Researcher: The target is a putative N-acetyltransferase from Hamiltosporidium, possibly just one domain of it: MEYENKIIFEHTSIKNILEMIKIDKLIYPLKYRKTFYGQLCNSQVKHGYLFLLDQKYIGCCSYEIDKECSNAYIMTFGIVNTFRRKGIGKICLEKLEKKLLNEFGIPIFRLHVQTSNSEALSFYKKNGYEVIKIEESYYRNILPKSAYFLEKSFLI

The starting nanobody, numbered sequentially along its chain, is: QVQLVESGGGLVQAGGSLRLSCTASGRVSGIKMNAWFRQAPGKEREFLATVLVASDSTYYMDSVKGRFTISRDKGKNTVYLQMDSLKPEDTAVYYCTALVKIGSYKKYWGQGTQVTVSS

Predicted starting complex, target first:
């Protein structure tokens, strides 16, 4: 909990979206489309945060809210390698979950992890996410195409 | 099916207090979460507070934290919103909700109760 009060979430906007693009390039091998980033600035249902520690951007995330089913889908979430310390990713994930619960009353969080990505799977499982199913043809343009569908519920 | 009936709204002076009630009927054993929302004229509906049935954990929007308290009476299938230190900007229609698992999750809404805070 040492970093919990020091990490600041900055909502994505036209003023900072280029910083998110830079962070995503450091974290992911994939390049997201310009429309994806545009939606994080303008959409009522798709949102993004940059994570700041000591005035440095250390990671980011994006999510989509389903108000009817009271869940959020985490589209991206990551910490820059040079800032990966014990507990920083966990702190940011927990702050995101708590923020969505406090701001929108969202108690259910969902995401996909490519089946080859054992590090991400382990991270989410340690943070209370469960594998609900495997979707064999989830990805269209990368191999393997299969993904684990994970869910965390505060309702249990 | 779950039905929700709110009560306790009304007119109150700034600085005053009001307690809202929301009584659930129907398949109440499936309720997993209760919440309160409000909608002021010309504004979008906003989340205020929630209580999770399994853990009794509560969460609050920052603007009402310390002033509003959500609670449950299991025996009466009733959820309360205690509102203290009321301000004119708290004037709104207040809605209760229940999130119910019947196969999938479904959110149910009450009809709302008006709260008016005079200056």
């Amino acid at each position: 909990m040492e970093y919990e009060n020091k990490i600041i979430f900055e909502h994505t906007s036209i003023k900072n979206i280029l910083e998110m693009i830079k962070i995503d390039k450091l974290i992911y091998p994939l390049k997201y489309r310009k429309t994806f980033y545009g939606q994080l600035c303008n959409s009522q249902v798709k949102h993004g945060y940059l994570f700041l520690l000591d005035q440095k951007y250390i990671g980011c995330c994006s999510y989509e809210i389903d108000k009817e089913c009271s869940n959020a889908y985490i589209m991206t979430f990551g910490i820059v390698n040079t800032f990966r310390r014990k507990g920083i990713g966990k702190i940011c994930l927990e702050k995101l979950e708590k923020k969505l619960l406090n701001e929108f009353g969202i108690p259910i969080f969902r995401l996909h992890v490519q089946t080859s990505n054992s590090e991400a799977l382990s991270f989410y499982k340690k943070n209370g996410y469960e594998v609900i199913k495997i979707e064999e043809s989830y990805y269209r343009n990368i191999l393997p195409k299969s993904a684990y569908f994970l869910e965390k519920s505060f309702l249990i | 099916q779950v039905q929700l009936v709110e009560s306790g709204g009304g007119l109150v002076q700034a600085g005053g207090s009001l307690r809202l009630s929301c009584t659930a009927s129907g398949r109440v054993s499936g309720i997993k979460m209760n919440a309160w929302f409000r909608q002021a004229p010309g504004k979008e509906r906003e989340f205020l507070a929630t209580v999770l049935v399994a853990s009794d954990s509560t969460y609050y929007m920052d603007s009402v934290k310390g002033r509003f308290t959500i609670s449950r009476d299991k025996g009466k299938n009733t959820v309360y919103l205690q509102m203290d230190s009321l301000k004119p900007e708290d004037t709104a229609v207040y809605y209760c909700t229940a999130l119910v698992k019947i196969g999938s999750y479904k959110k149910y809404w009450g009809q709302g109760t008006q709260v008016t805070v005079s200056s």

Modeller: All structures and outcomes here are predicted rather than measured, so real binding may differ.

Researcher: The first round is Tyr59→Phe, in the nanobody's CDR2. The tyrosine rests against the target's Leu101 and Asn102. What happens without its hydroxyl?

Modeller: Predicted affinity is lower, and the variant has no reliable placement on the target. The hydroxyl may suit the polar surroundings of Asn102, although no hydrogen bond from it is evident. The starting sequence remains the working design.

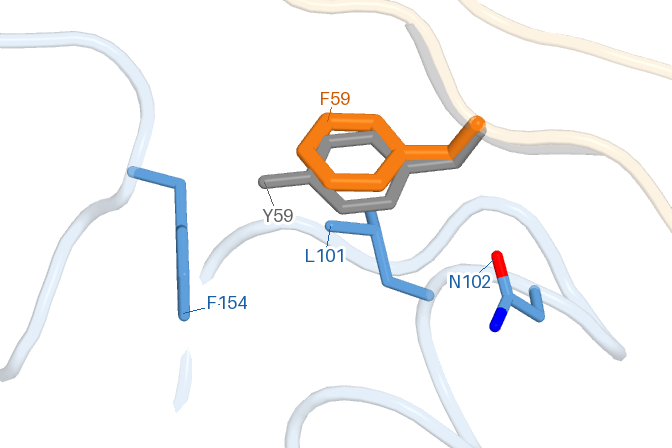
Tyr59→Phe laid onto the earlier pose near target Leu101, Asn102 and Phe154, with the old side chain gray, the new one orange and target residues blue. Dashes in these pictures mark polar contacts in a single prediction; the text goes by what most predictions agree on, which may be fewer bonds.

Researcher: Also in CDR2, Ala54 touches the target's Ile156. What does Ala54→Leu do?

Modeller: It gives a much lower predicted affinity, so alanine stays. The complex is too uncertain to assign contacts. Leucine's shape may fit poorly beside the end of the target chain, but that is a guess.

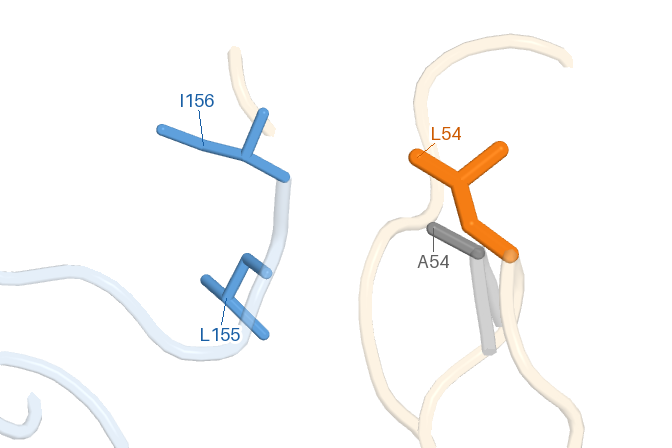
Ala54→Leu laid onto the earlier pose, beside target Leu155 and Ile156.

Researcher: How about Tyr59→Leu, replacing the ring that lies on the target's Leu101 and Asn102?

Modeller: Predicted affinity is far lower, again without a dependable pose. Leucine lacks both the hydroxyl and the flat ring, and it fares worse than phenylalanine, which suggests that each feature contributes. Tyrosine is retained.

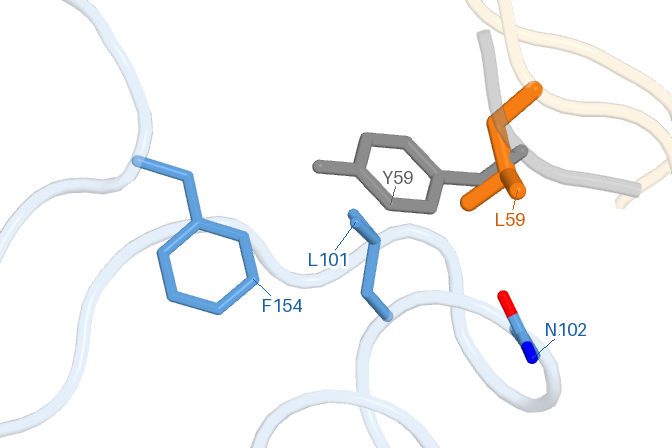
Tyr59→Leu with target Leu101, Asn102 and Phe154.

Researcher: In CDR3, Lys107 hydrogen-bonds to the target's Ser70 and to the backbone of its Lys67. What follows from Lys107→Glu?

Modeller: A much lower predicted affinity, and no trustworthy binding arrangement. Lysine can donate hydrogen bonds to backbone carbonyls, whereas a charged glutamate only accepts them. It would probably also bring negative charge close to the target's Glu68. The working design is unchanged.

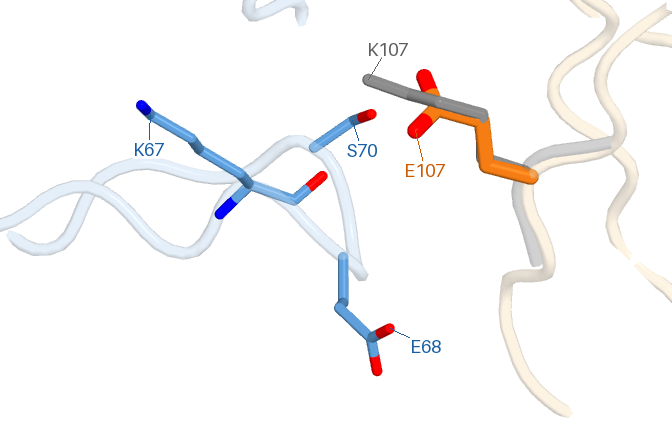
Lys107→Glu laid onto the earlier pose, near target Lys67, Glu68 and Ser70.

Researcher: Ser104, in the same loop, has no consistent contact with the target. How does Ser104→Asp fare?

Modeller: Predicted affinity is higher. The aspartate forms a salt bridge with Arg110, on a strand of the target. The gain probably comes from giving that positive side chain a partner, at a position with no steady contact to sacrifice. Asp104 joins the working design.

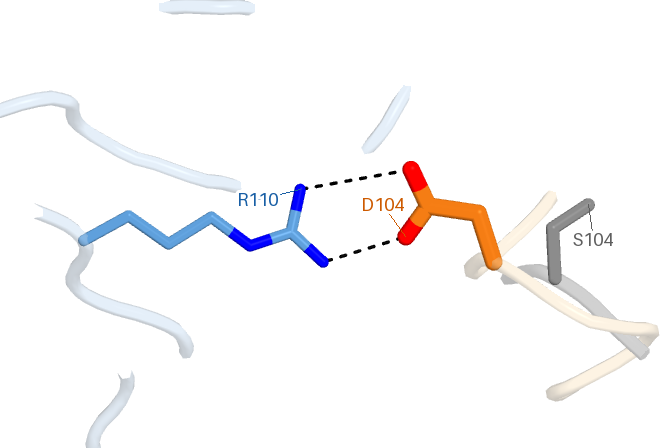
Ser104→Asp next to target Arg110.

Researcher: In CDR1, Lys32 leans on the target's Leu155. What about Lys32→Gln?

Modeller: Predicted affinity is about the same. Glutamine meets Leu155 too, so the contact seems to rely on the hydrocarbon stretch of the side chain more than on its charge. The working design keeps lysine.

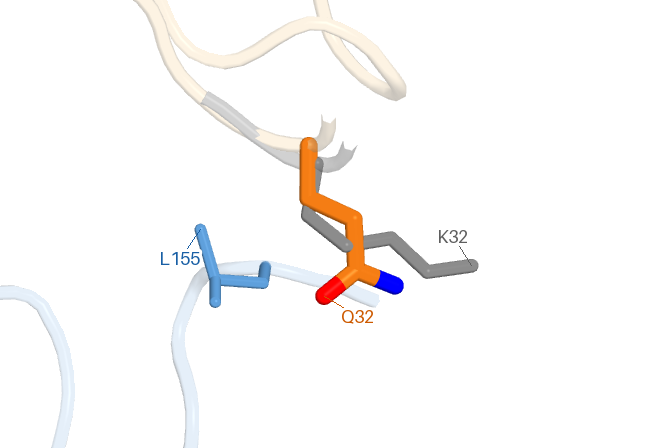
Lys32→Gln beside target Leu155.

Researcher: Leu99, in CDR3, sits against the target's Ser70. What is the effect of Leu99→Phe?

Modeller: The variant's predicted affinity is lower. The ring still meets Ser70 and also reaches Pro107, Ile108 and Leu155. Elsewhere, the nanobody's Phe37 gains contact with target Cys69, and its Lys107 and Trp109 hydrogen-bond to Glu68. However, its Leu52 leaves target Phe154, and the salt bridge from Asp104 to Arg110 breaks. The bulkier ring seems to shift the nanobody, trading useful contacts for less valuable ones. Leucine stays.

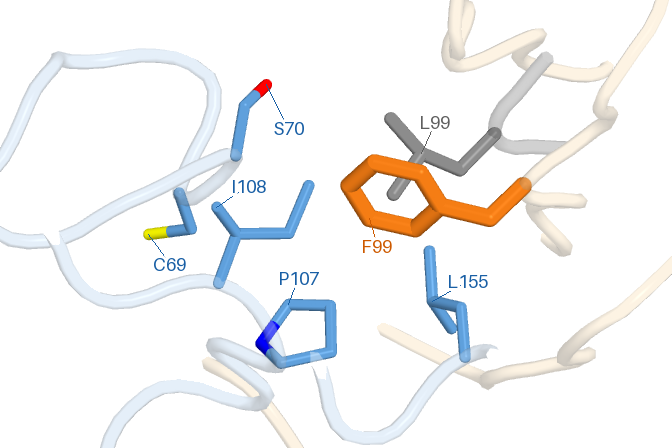
Leu99→Phe among target Cys69, Ser70, Pro107, Ile108 and Leu155.

Researcher: Met33, in CDR1, contacts the target's Pro107 and Leu155. Where does Met33→Ala lead?

Modeller: To a higher predicted affinity, even though alanine only grazes Leu155. The new contacts appear elsewhere. The nanobody's framework residue Met61 makes a backbone-to-backbone hydrogen bond with target Asn102, and its Lys107 settles against Glu68, bonding to that residue's backbone. Removing the long methionine plausibly lets the two surfaces seat better. Ala33 is carried forward along with Asp104.

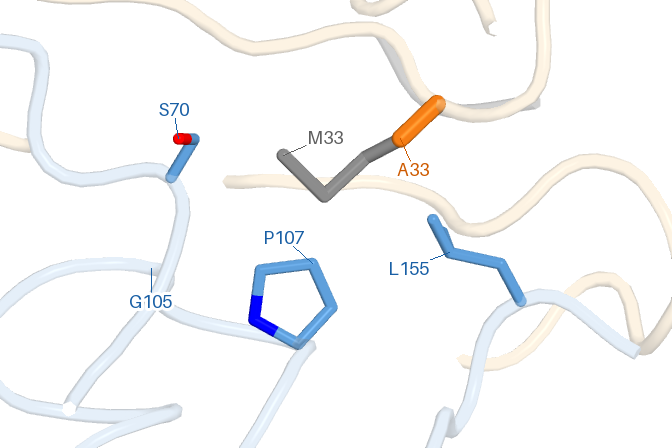
Met33→Ala near target Ser70, Gly105, Pro107 and Leu155.

Researcher: Tyr105, in CDR3, lies across the target's Ile108 and Leu155. What comes of Tyr105→Gly?

Modeller: Predicted affinity is far lower. Glycine makes no lasting contact, and the effects spread: the nanobody's Tyr59 and Met61 both lose their contacts with target Asn102. The ring probably covers a hydrophobic patch and steadies the whole pose, and glycine may loosen the loop as well. The replacement is dropped.

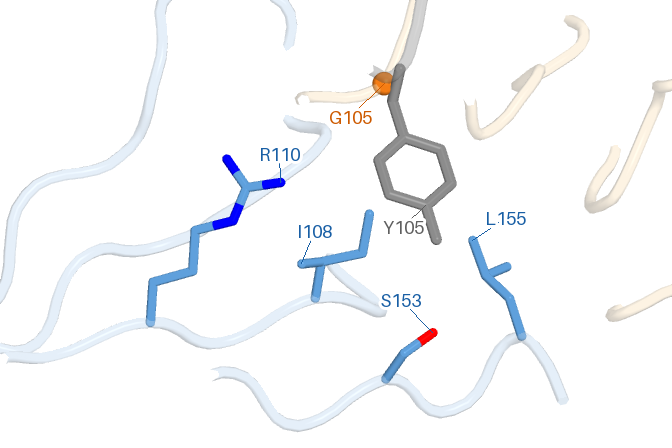
Tyr105→Gly with target Ile108, Arg110, Ser153 and Leu155.

Researcher: The nanobody's Lys107 now rests on target Glu68 and hydrogen-bonds to the backbones of Glu68 and Cys69. What does Lys107→Arg give?

Modeller: Predicted affinity comes out higher. Arginine keeps the bonds to both backbones, and its own backbone now hydrogen-bonds to Glu68. Its guanidinium group preserves the positive charge and offers more donors, which likely suits this loop and fits the poor showing of glutamate. The working design now has Ala33, Asp104 and Arg107.

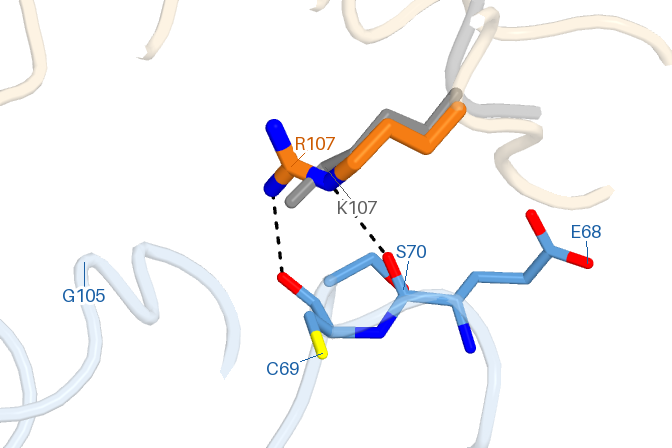
Lys107→Arg beside target Glu68, Cys69, Ser70 and Gly105.

Researcher: Back in CDR2, Leu52 nestles against the target's Phe154. How does Leu52→Asn turn out?

Modeller: Its predicted affinity is much lower, and no convincing pose emerges. Asparagine is close to leucine in size, so polarity is the likelier problem: an amide is costly to bury against a hydrophobic surface without hydrogen-bond partners. Leucine remains.

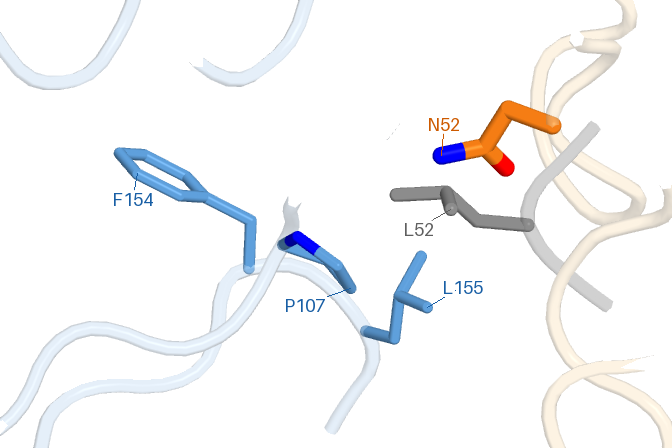
Leu52→Asn near target Pro107, Phe154 and Leu155.

Researcher: Tyr59 still covers the target's Leu101 and Asn102. What happens with Tyr59→Lys?

Modeller: Predicted affinity is lower. Lysine reaches Leu101 but loses Asn102. The nanobody's Leu99 picks up target Pro107 and Leu155, and its Arg107 bonds to the backbone of Gly105, without making up the difference. As phenylalanine and leucine also suggest, this site seems to prefer a ring with a polar tip, so tyrosine stays.

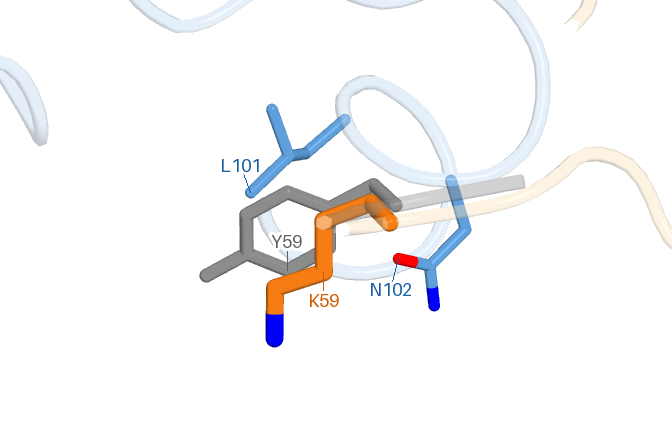
Tyr59→Lys with target Leu101 and Asn102.

Researcher: And Tyr105→Lys, where the tyrosine spans the target's Ile108 and Leu155?

Modeller: Here predicted affinity is much lower. Lysine keeps Ile108 and forms a salt bridge with target Glu151, but it gives up Leu155 and puts positive charge near Arg110. The bridge from Asp104 to Arg110 disappears, as does the bond from Arg107's own backbone to Glu68. The nanobody's Arg45 gains a bond to the backbone of target Lys67, and its Leu99 reaches Pro107 and Leu155. Taken with glycine, this points to the lost ring as a major cost, probably compounded by charge repulsion. Tyr105 is kept.

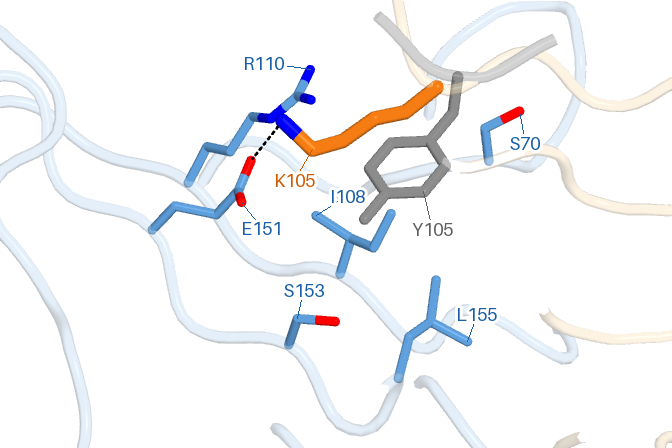
Tyr105→Lys among target Ser70, Ile108, Arg110, Glu151, Ser153 and Leu155.

Researcher: What about Leu52→Val, at the residue that contacts the target's Phe154?

Modeller: Predicted affinity is essentially unchanged. Valine touches Leu155 in place of Phe154, apparently exchanging one hydrophobic contact for another. Set against asparagine, this suggests that being nonpolar matters more here than exact shape. The working design keeps leucine.

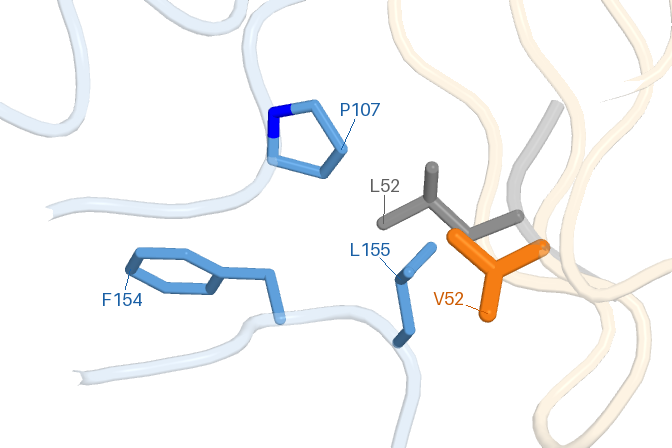
Leu52→Val near target Pro107, Phe154 and Leu155.

Researcher: Ala54 now only brushes the target's Leu155 and Ile156. What does Ala54→Ile do?

Modeller: It leaves predicted affinity about where it was. Isoleucine makes fuller contact with Ile156 for no clear gain, so alanine stays. The contacts don't explain why isoleucine is tolerated when leucine was not. They branch differently, and leucine was tested in an earlier working design.

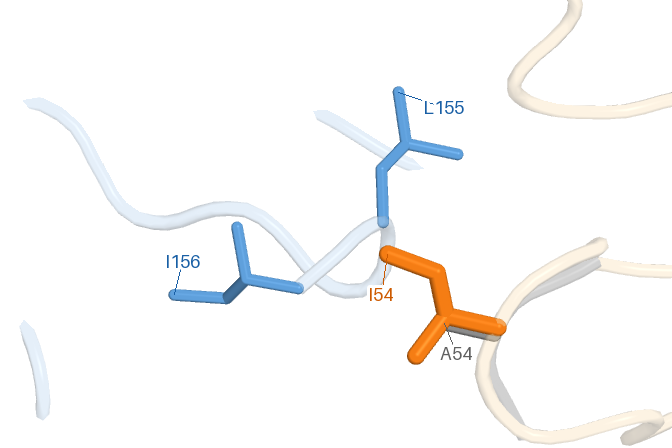
Ala54→Ile beside target Leu155 and Ile156.

Researcher: Which design is best overall?

Modeller: The one carrying Met33→Ala + Ser104→Asp + Lys107→Arg. Its predicted affinity is far higher than that of the starting nanobody, and its interface is modelled with confidence.

Its sequence is: QVQLVESGGGLVQAGGSLRLSCTASGRVSGIKANAWFRQAPGKEREFLATVLVASDSTYYMDSVKGRFTISRDKGKNTVYLQMDSLKPEDTAVYYCTALVKIGDYKRYWGQGTQVTVSS

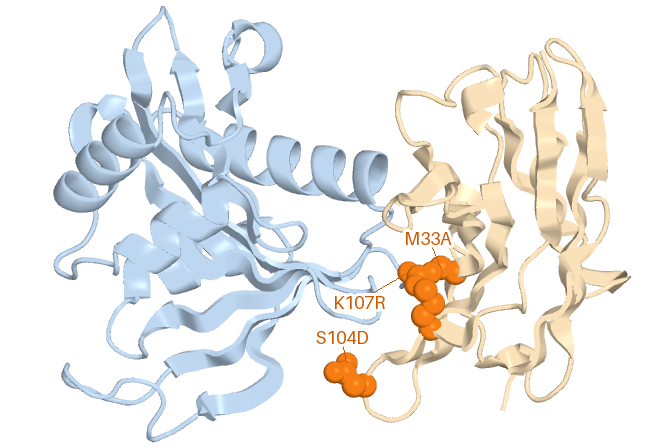
The whole final complex, with the target pale blue, the nanobody pale orange and the side chains that differ from the start as orange spheres.

Researcher: So what does this target want from a binder?

Modeller: The predictions favor nonpolar cover for the target's Ile108, Phe154 and Leu155. On the nanobody, that means keeping the ring of Tyr105 and an aliphatic residue, leucine or valine, at 52. Tyrosine is the preferred residue at 59, against the target helix bearing Leu101 and Asn102. The framework also takes part, with Met61 bonding to the backbone of Asn102, Phe47 lying along Glu103 to Gly105, and Phe37 meeting Cys69, though none of these three was varied.

They also favor well-placed charges: aspartate at 104 to pair with the target's Arg110, and arginine at 107 to bond to its Glu68–Cys69 loop. Smaller side chains are preferred at 33 and 99, alanine over methionine and leucine over phenylalanine. Position 32 accepts lysine or glutamine, and 54 accepts alanine or isoleucine.

The predictions argue against an acid at 107, asparagine at 52, leucine at 54, and giving up either tyrosine at 59 or 105. Extra contact at one position is no guarantee of higher predicted affinity, because it can cost interactions elsewhere on the interface.